# A helical minibinder on the strands of a plasmid maintenance killer protein

We begin with a 64-residue minibinder built from three helices. It sits against the strands and neighboring loops of our target, a plasmid maintenance system killer protein from Bacteroidota, or possibly one domain of that protein. Every structure and binding outcome here is a computer prediction, and none comes from a laboratory measurement.

The target sequence: MEITFNDQELADLYEGKKVKNKLFRSNPQLVKQFIKAVNWLRSANKIEQLYQINSLNYEKLVGDWAGYSSVRINSKYRLIFKEIVSDKEPFDVLLIAIKEISNHYK

The starting design: DEFLAKLLDSILEELYKNDDFPKSDLKALKSALFEGIRTAPPSIARHMKKVYTKVQFKLEDMDR

Backbone model:
């Protein structure tokens, strides 16, 4: 599935570029795990395949985050994203829009 | 169309820099981009997808 990012920092991280944010500069393992999670999203042909990847812990969010989904990056961080779906049959996912890396969302 | 790709990139850059876009303009842009993503050549659709993403998240941030 095609991937887009909410901001340039996330896009730069995925491309292996250095970023100003100290969290990412001081935590190369987090960056590697982020890239791995994004690569799983990119490699999947259908969103339903993500449920088969247990390490991702794919889930659809509820409440204030209704319409968002998440996957696990590590024990502390999750990748928050939105699935943009066609309004015409066969209702394919057009892109996965990455919003953020979050440490306070379970 | 190299011109259209550059225009879309300029719009994206402006969306990164500014938060003063009227909600109605963002909604109109979202609708046009969503239709364009389905109909444009892949090289243009890729740029439209990037702009769509930022427009979508700006609109959702306004609804918080």
């Amino acid at each position: 599935m095609e991937i887009t990012f909410n901001d340039q920092e996330l896009a730069d991280l995925y491309e292996g570029k250095k970023v100003k944010n100290k969290l990412f500069r001081s935590n190369p393992q987090l960056v590697k795990q982020f890239i791995k999670a994004v690569n799983w999203l990119r490699s999947a042909n259908k969103i339903e395949q993500l449920y088969q990847i247990n390490s991702l812990n794919y889930e659809k969010l509820v409440g204030d985050w209704a319409g968002y989904s998440s996957v696990r990056i590590n024990s502390k961080y999750r990748l928050i994203f939105k699935e943009i779906v066609s309004d015409k049959e066969p209702f394919d996912v057009l892109l996965i829009a990455i919003k953020e890396i979050s440490n306070h969302y379970k | 169309d190299e011109f259209l790709a550059k225009l879309l990139d300029s719009i994206l850059e402006e969306l990164y820099k500014n938060d003063d876009f009227p909600k109605s303009d963002l909604k109109a842009l979202k609708s046009a981009l969503f239709e364009g993503i389905r109909t444009a050549p892949p090289s243009i659709a890729r740029h439209m997808k990037k702009v769509y993403t930022k427009v979508q998240f700006k609109l959702e941030d306004m609804d918080r």

The binder's third helix lies across the strands. Its K49 forms a salt bridge with target E2, its Y52 rests on target I84, and its T53 and K54 hydrogen-bond to target T4 and N6, respectively. Further along, binder Q56, F57, E60 and D61 meet the surface around target Y68, K82 and K99.

From the second helix, binder F34 and R38 reach the target loop carrying D87. From the first, binder Y16 leans on target D7. Each candidate makes replacements in the best binder so far, which we call the parent, and is compared with it.

## The first helix and the face of the third

Our first candidate, Y to T at position 16 together with T to Y at position 53, is worth a look, because it severely impairs predicted binding. In the parent, Y16 touches target D7, while T53 hydrogen-bonds to target T4 and fits against T4 and A97. The candidate cannot be placed reliably on the target. Tyrosine may be too bulky at 53, or threonine too short at 16, but we cannot separate the two effects.

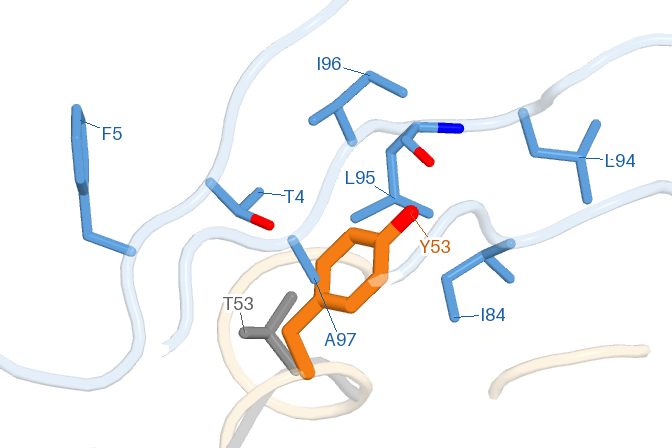
T to Y at position 53, laid onto the parent's pose, with the old side chain gray, the new one orange, and target residues including T4, L95 and A97 blue. In every panel, a dashed line is a polar contact in that particular model; the discussion ignores those that don't recur across predictions.

With E to A at position 13, the modelled interaction is essentially undisturbed. Neither side chain makes a lasting contact with the target from this spot on the first helix, which probably explains why removing the charge matters so little. We keep the parent.

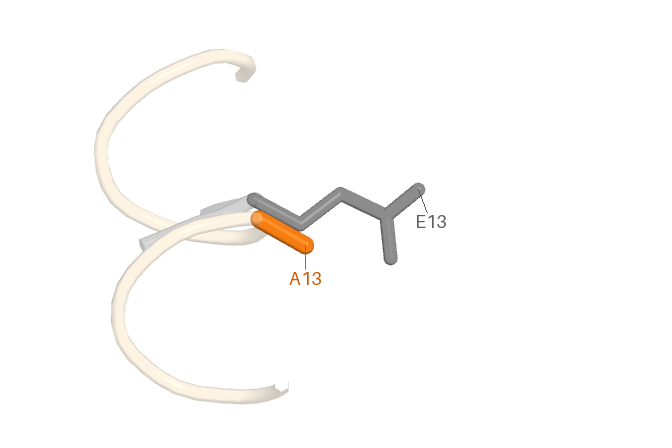
E to A at position 13, with no target residue near enough to be drawn.

Engineered into the parent, K to Y at position 49 greatly loosens predicted binding. The lysine lies against target L95 and pairs its positive charge with target E2. With tyrosine, no dependable binding arrangement emerges. A neutral ring cannot make that salt bridge, and it may also fit poorly where a flexible chain lay.

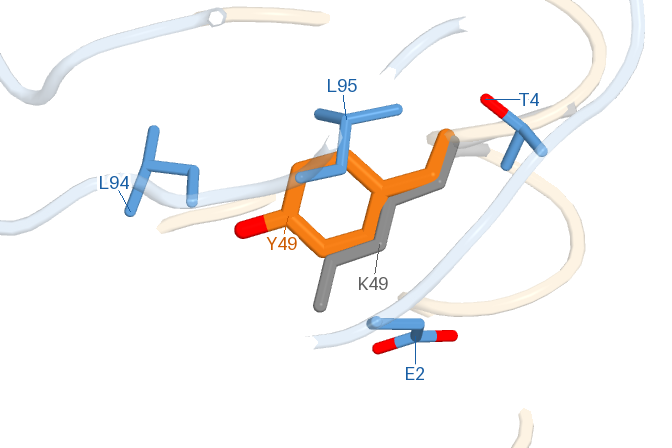
K to Y at position 49, laid onto the parent's pose beside target E2, T4, L94 and L95.

F to I at position 57 deserves a look, because it sharply impairs computed binding. The phenylalanine nestles among target N6, Y68, K82, A97, I98 and K99, whereas the isoleucine candidate finds no clear seat. Both residues are hydrophobic, so the site appears to need something more, perhaps the reach and flat face of a ring.

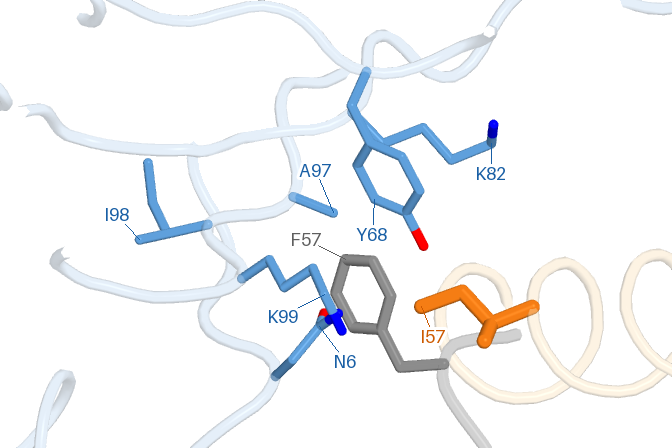
F to I at position 57, among target N6, Y68, K82, A97, I98 and K99.

## The target's L94, L95 and nearby strands

Due to I to W at position 37, the predicted interaction is reinforced. From the second helix, the isoleucine only grazes target L94, while tryptophan lies against both L94 and L95. The larger ring plausibly covers hydrophobic surface that was out of reach. Some packing is lost elsewhere, between binder F34, R38 and E60 and target S86, K88 and K82, respectively. This candidate becomes the parent.

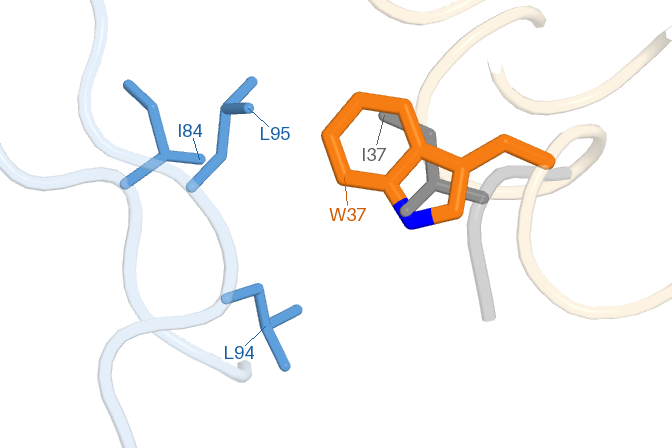
I to W at position 37, beside target I84, L94 and L95.

Built into this new parent, K to A at position 49 loosens modelled binding. Alanine still touches target L95, but both the packing and the salt bridge with target E2 disappear. Binder R38 now meets target L94, and binder E60 regains target K82, without making up the difference. That suggests the lysine's hold on E2 matters, and we keep it.

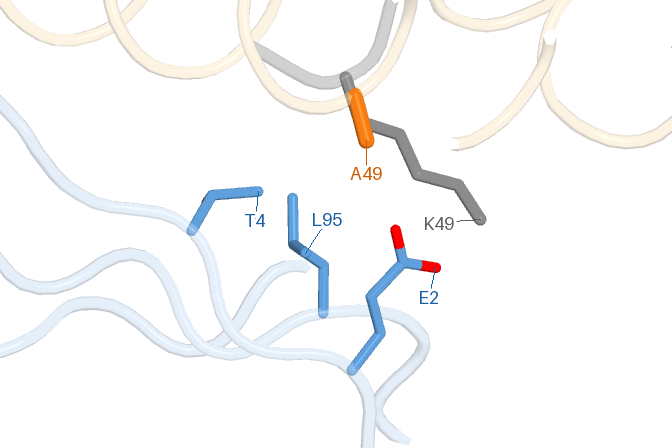
K to A at position 49, beside target E2, T4 and L95.

T to V at position 53 merits attention, because it greatly impairs predicted binding. Valine is nearly the same shape as threonine, with a methyl in place of the hydroxyl. It keeps the packing against target T4 and adds target A97, but loses the hydrogen bond to T4. Binder K50 also gains contact with target T4, and binder E60 with target Y68 and K82. Since the candidate falls so far despite these additions, the missing hydrogen bond is the likely cause.

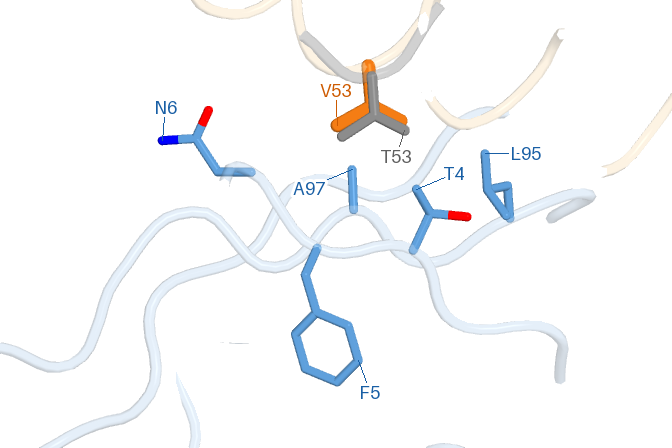
T to V at position 53, with target T4, F5, N6, L95 and A97.

Due to F to W at position 57, the computed interaction is badly undermined. The parent's ring fits between target Y68, A97, K99 and their neighbors, but with tryptophan the binder's placement becomes uncertain. Being aromatic is apparently not enough, and the double ring may simply be too large.

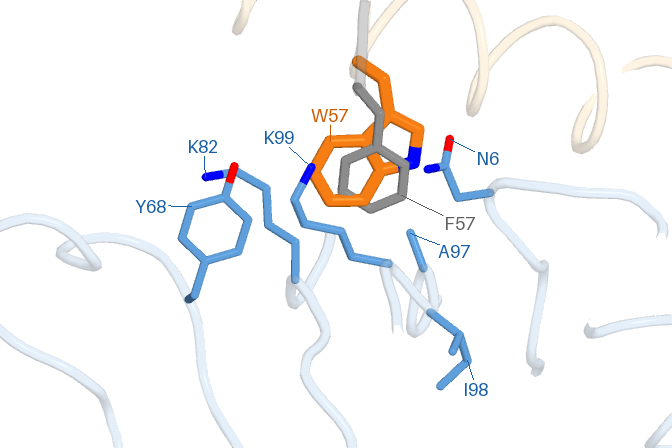
F to W at position 57, among target N6, Y68, K82, A97, I98 and K99.

## The target's D87 loop

Introduced together, N to Y at position 18 and R to K at position 38 tighten predicted binding. Position 18 sits in a binder loop and has no persistent target contact before or after. On the second helix, K38 keeps the salt bridge to target D87 and avoids the arginine's close approach to the positive target K88. Less repulsion is a reasonable guess, but neither replacement is tested alone, so neither can take the credit. Both go forward into the parent.

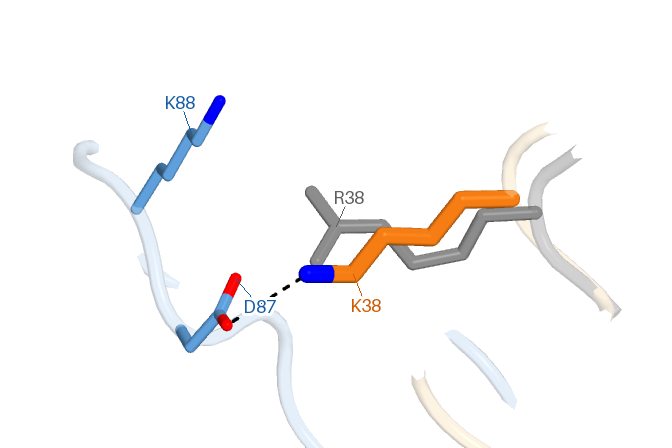
R to K at position 38, beside target D87 and K88.

F to R at position 34 is worth examining, because it impairs modelled binding. The phenylalanine, also on the second helix, rests against target D87 and L94. Arginine trades that packing for a salt bridge with D87 and a hydrogen bond to the backbone of target V85. Those polar contacts compete with water, and they seem not to repay the lost hydrophobic cover. The parent stands.

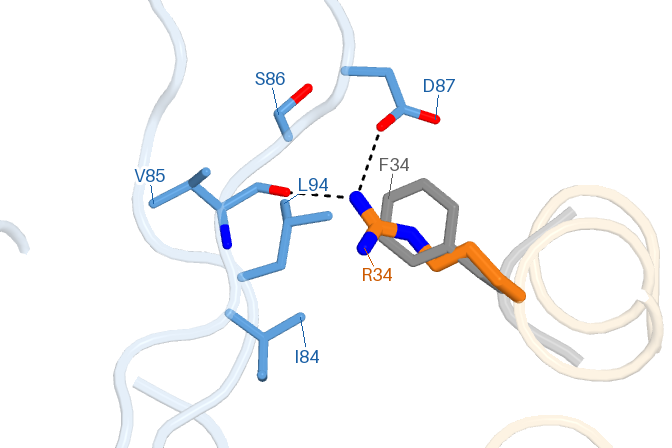
F to R at position 34, with target I84, V85, S86, D87 and L94.

## The third helix over the target's E2 and Y68

Owing to K to H at position 49, the predicted interaction is severely undermined. The parent's lysine reaches target E2 and L95, while this candidate has no trustworthy docked position. Histidine is shorter and mostly uncharged at neutral pH, so it is probably a poor partner for the glutamate.

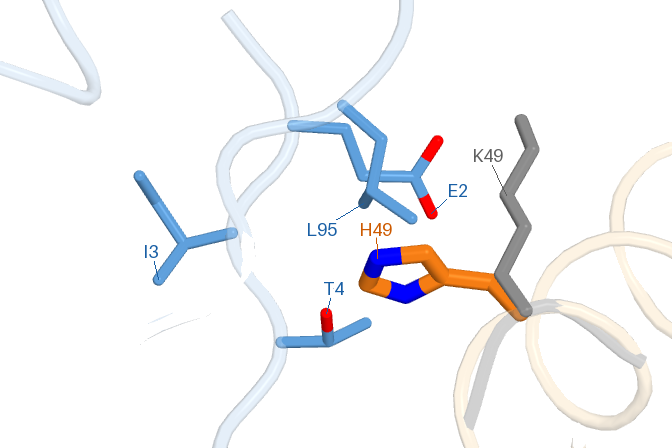
K to H at position 49, laid onto the parent's pose beside target E2, I3, T4 and L95.

Placed in the parent, F to N at position 57 loosens computed binding drastically. We get no reliable complex from which to read new contacts. A small polar amide presumably cannot replace the ring's broad packing against target Y68, A97 and the residues around them.

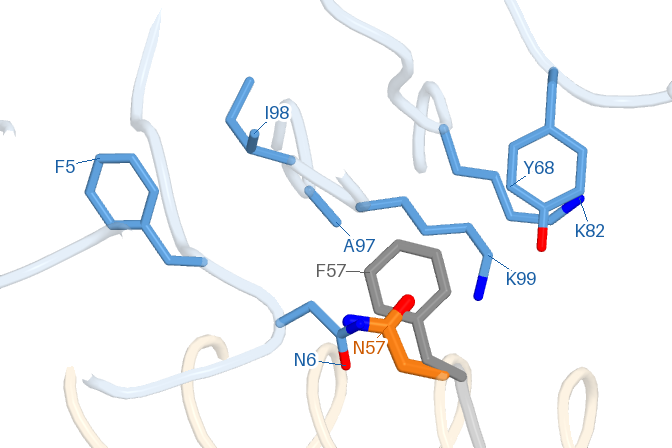
F to N at position 57, laid onto the parent's pose among target residues including N6, Y68, A97 and K99.

F to M at position 57 is worth a moment, because it strongly impairs predicted binding. Methionine is hydrophobic, flexible and fairly close to phenylalanine in size, yet the binder again lacks a well-defined position. Taken with isoleucine, tryptophan and asparagine, this suggests that the surface by target Y68 and A97 selects for phenylalanine's particular shape.

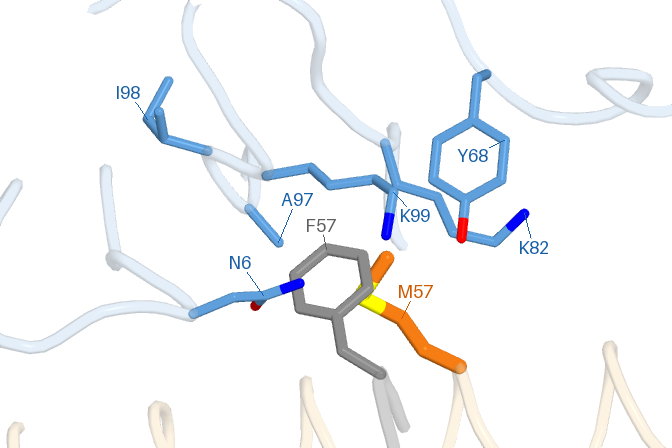
F to M at position 57, among target N6, Y68, K82, A97, I98 and K99.

## The target's surface from K82 to L95

Due to F to L at position 34, the modelled interaction is heavily undermined. Where phenylalanine covers target D87 and L94, leucine merely brushes D87. Binder K38 also ends up near the like charge of target K88. Leucine and arginine both give up L94, so the ring's reach to that residue looks important, and leucine offers no polar contacts in exchange.

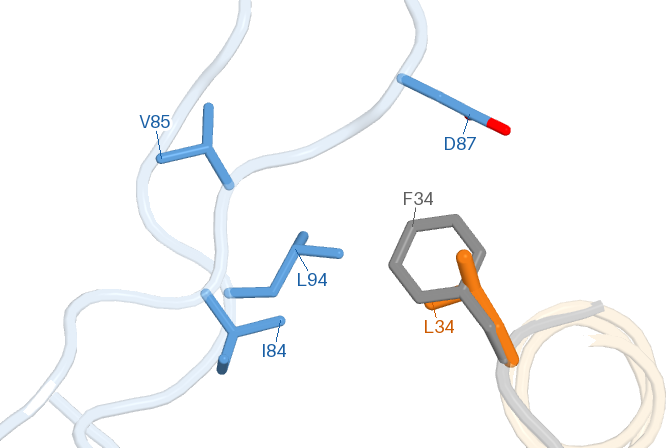
F to L at position 34, with target I84, V85, D87 and L94.

Engineered into the parent, Q to F at position 56 tightens predicted binding. On the third helix, glutamine touches only target K82, while phenylalanine spans K82 and I84. The lysine's carbon chain and the isoleucine likely offer a good nonpolar bed for a ring. Elsewhere, binder Y16 picks up target Q8, and binder E60 exchanges its salt bridge with target K82 for a hydrogen bond to target Y68. We carry this candidate forward as the parent.

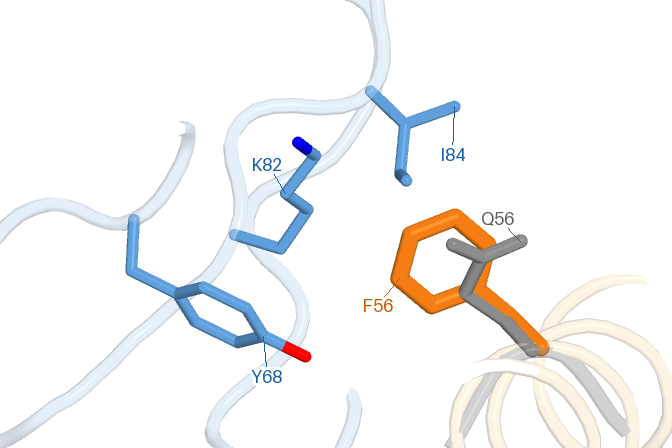
Q to F at position 56, beside target Y68, K82 and I84.

K to G at position 49 deserves attention, because it greatly impairs computed binding. Glycine loses the salt bridge with target E2 and only skims target T4 and L95, although binder W37 gains packing against target L94. Like every replacement tried here, it removes the positive charge. It also has no side chain to rest on L95 and may destabilize the helix, so we stay with the parent.

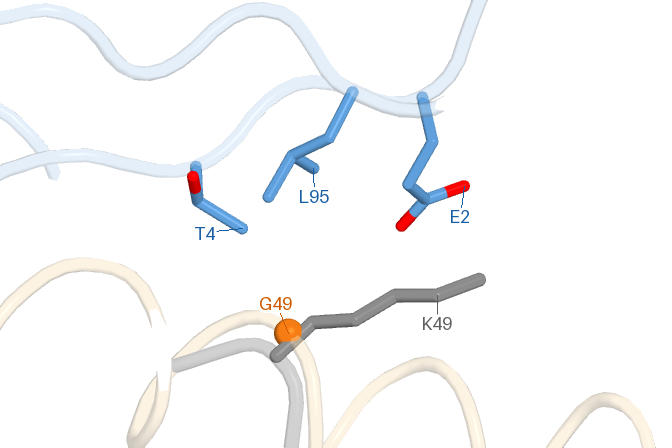
K to G at position 49, beside target E2, T4 and L95.

## The interface as a whole

The best design overall combines N to Y at position 18, I to W at position 37, R to K at position 38 and Q to F at position 56. It is predicted to bind far better than the starting design, and its interface is modelled with confidence.

The final design: DEFLAKLLDSILEELYKYDDFPKSDLKALKSALFEGWKTAPPSIARHMKKVYTKVFFKLEDMDR

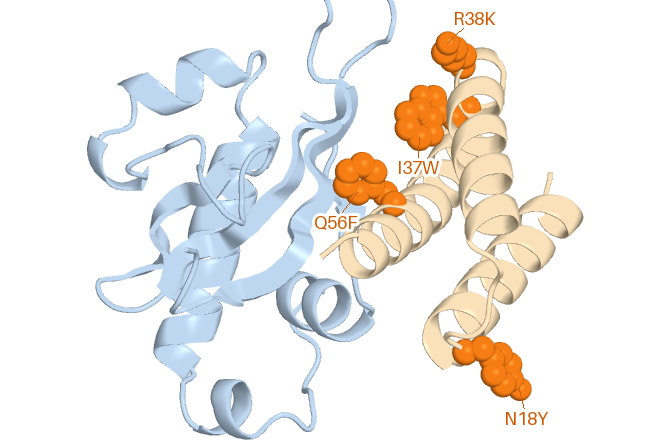
The whole final complex, with the target pale blue, the binder pale orange, and the side chains that differ from the start as orange spheres.

So what does this target want from a binder? Along the third helix, the predictions favor a lysine at 49 to pair with target E2, a threonine at 53 to hydrogen-bond to target T4, and a phenylalanine at 57 to fit beside target Y68 and A97. They also favor a phenylalanine at 56, lying over target K82 and I84.

On the second helix, they favor phenylalanine at 34 against target D87 and L94, and tryptophan at 37. The tryptophan's packing on the target leucines is not a steady feature of the final model, so its exact role is less certain. A positive side chain at 38 pairs with target D87, though lysine's advantage there is seen only together with binder Y18.

As for what to avoid, the predictions argue against removing the charge at 49, dropping the hydroxyl of threonine at 53, or exchanging the phenylalanines at 34 and 57, even for other hydrophobic residues. They favor keeping those closely matched side chains and adding aromatic bulk where nonpolar target surface lies just beyond the binder's reach.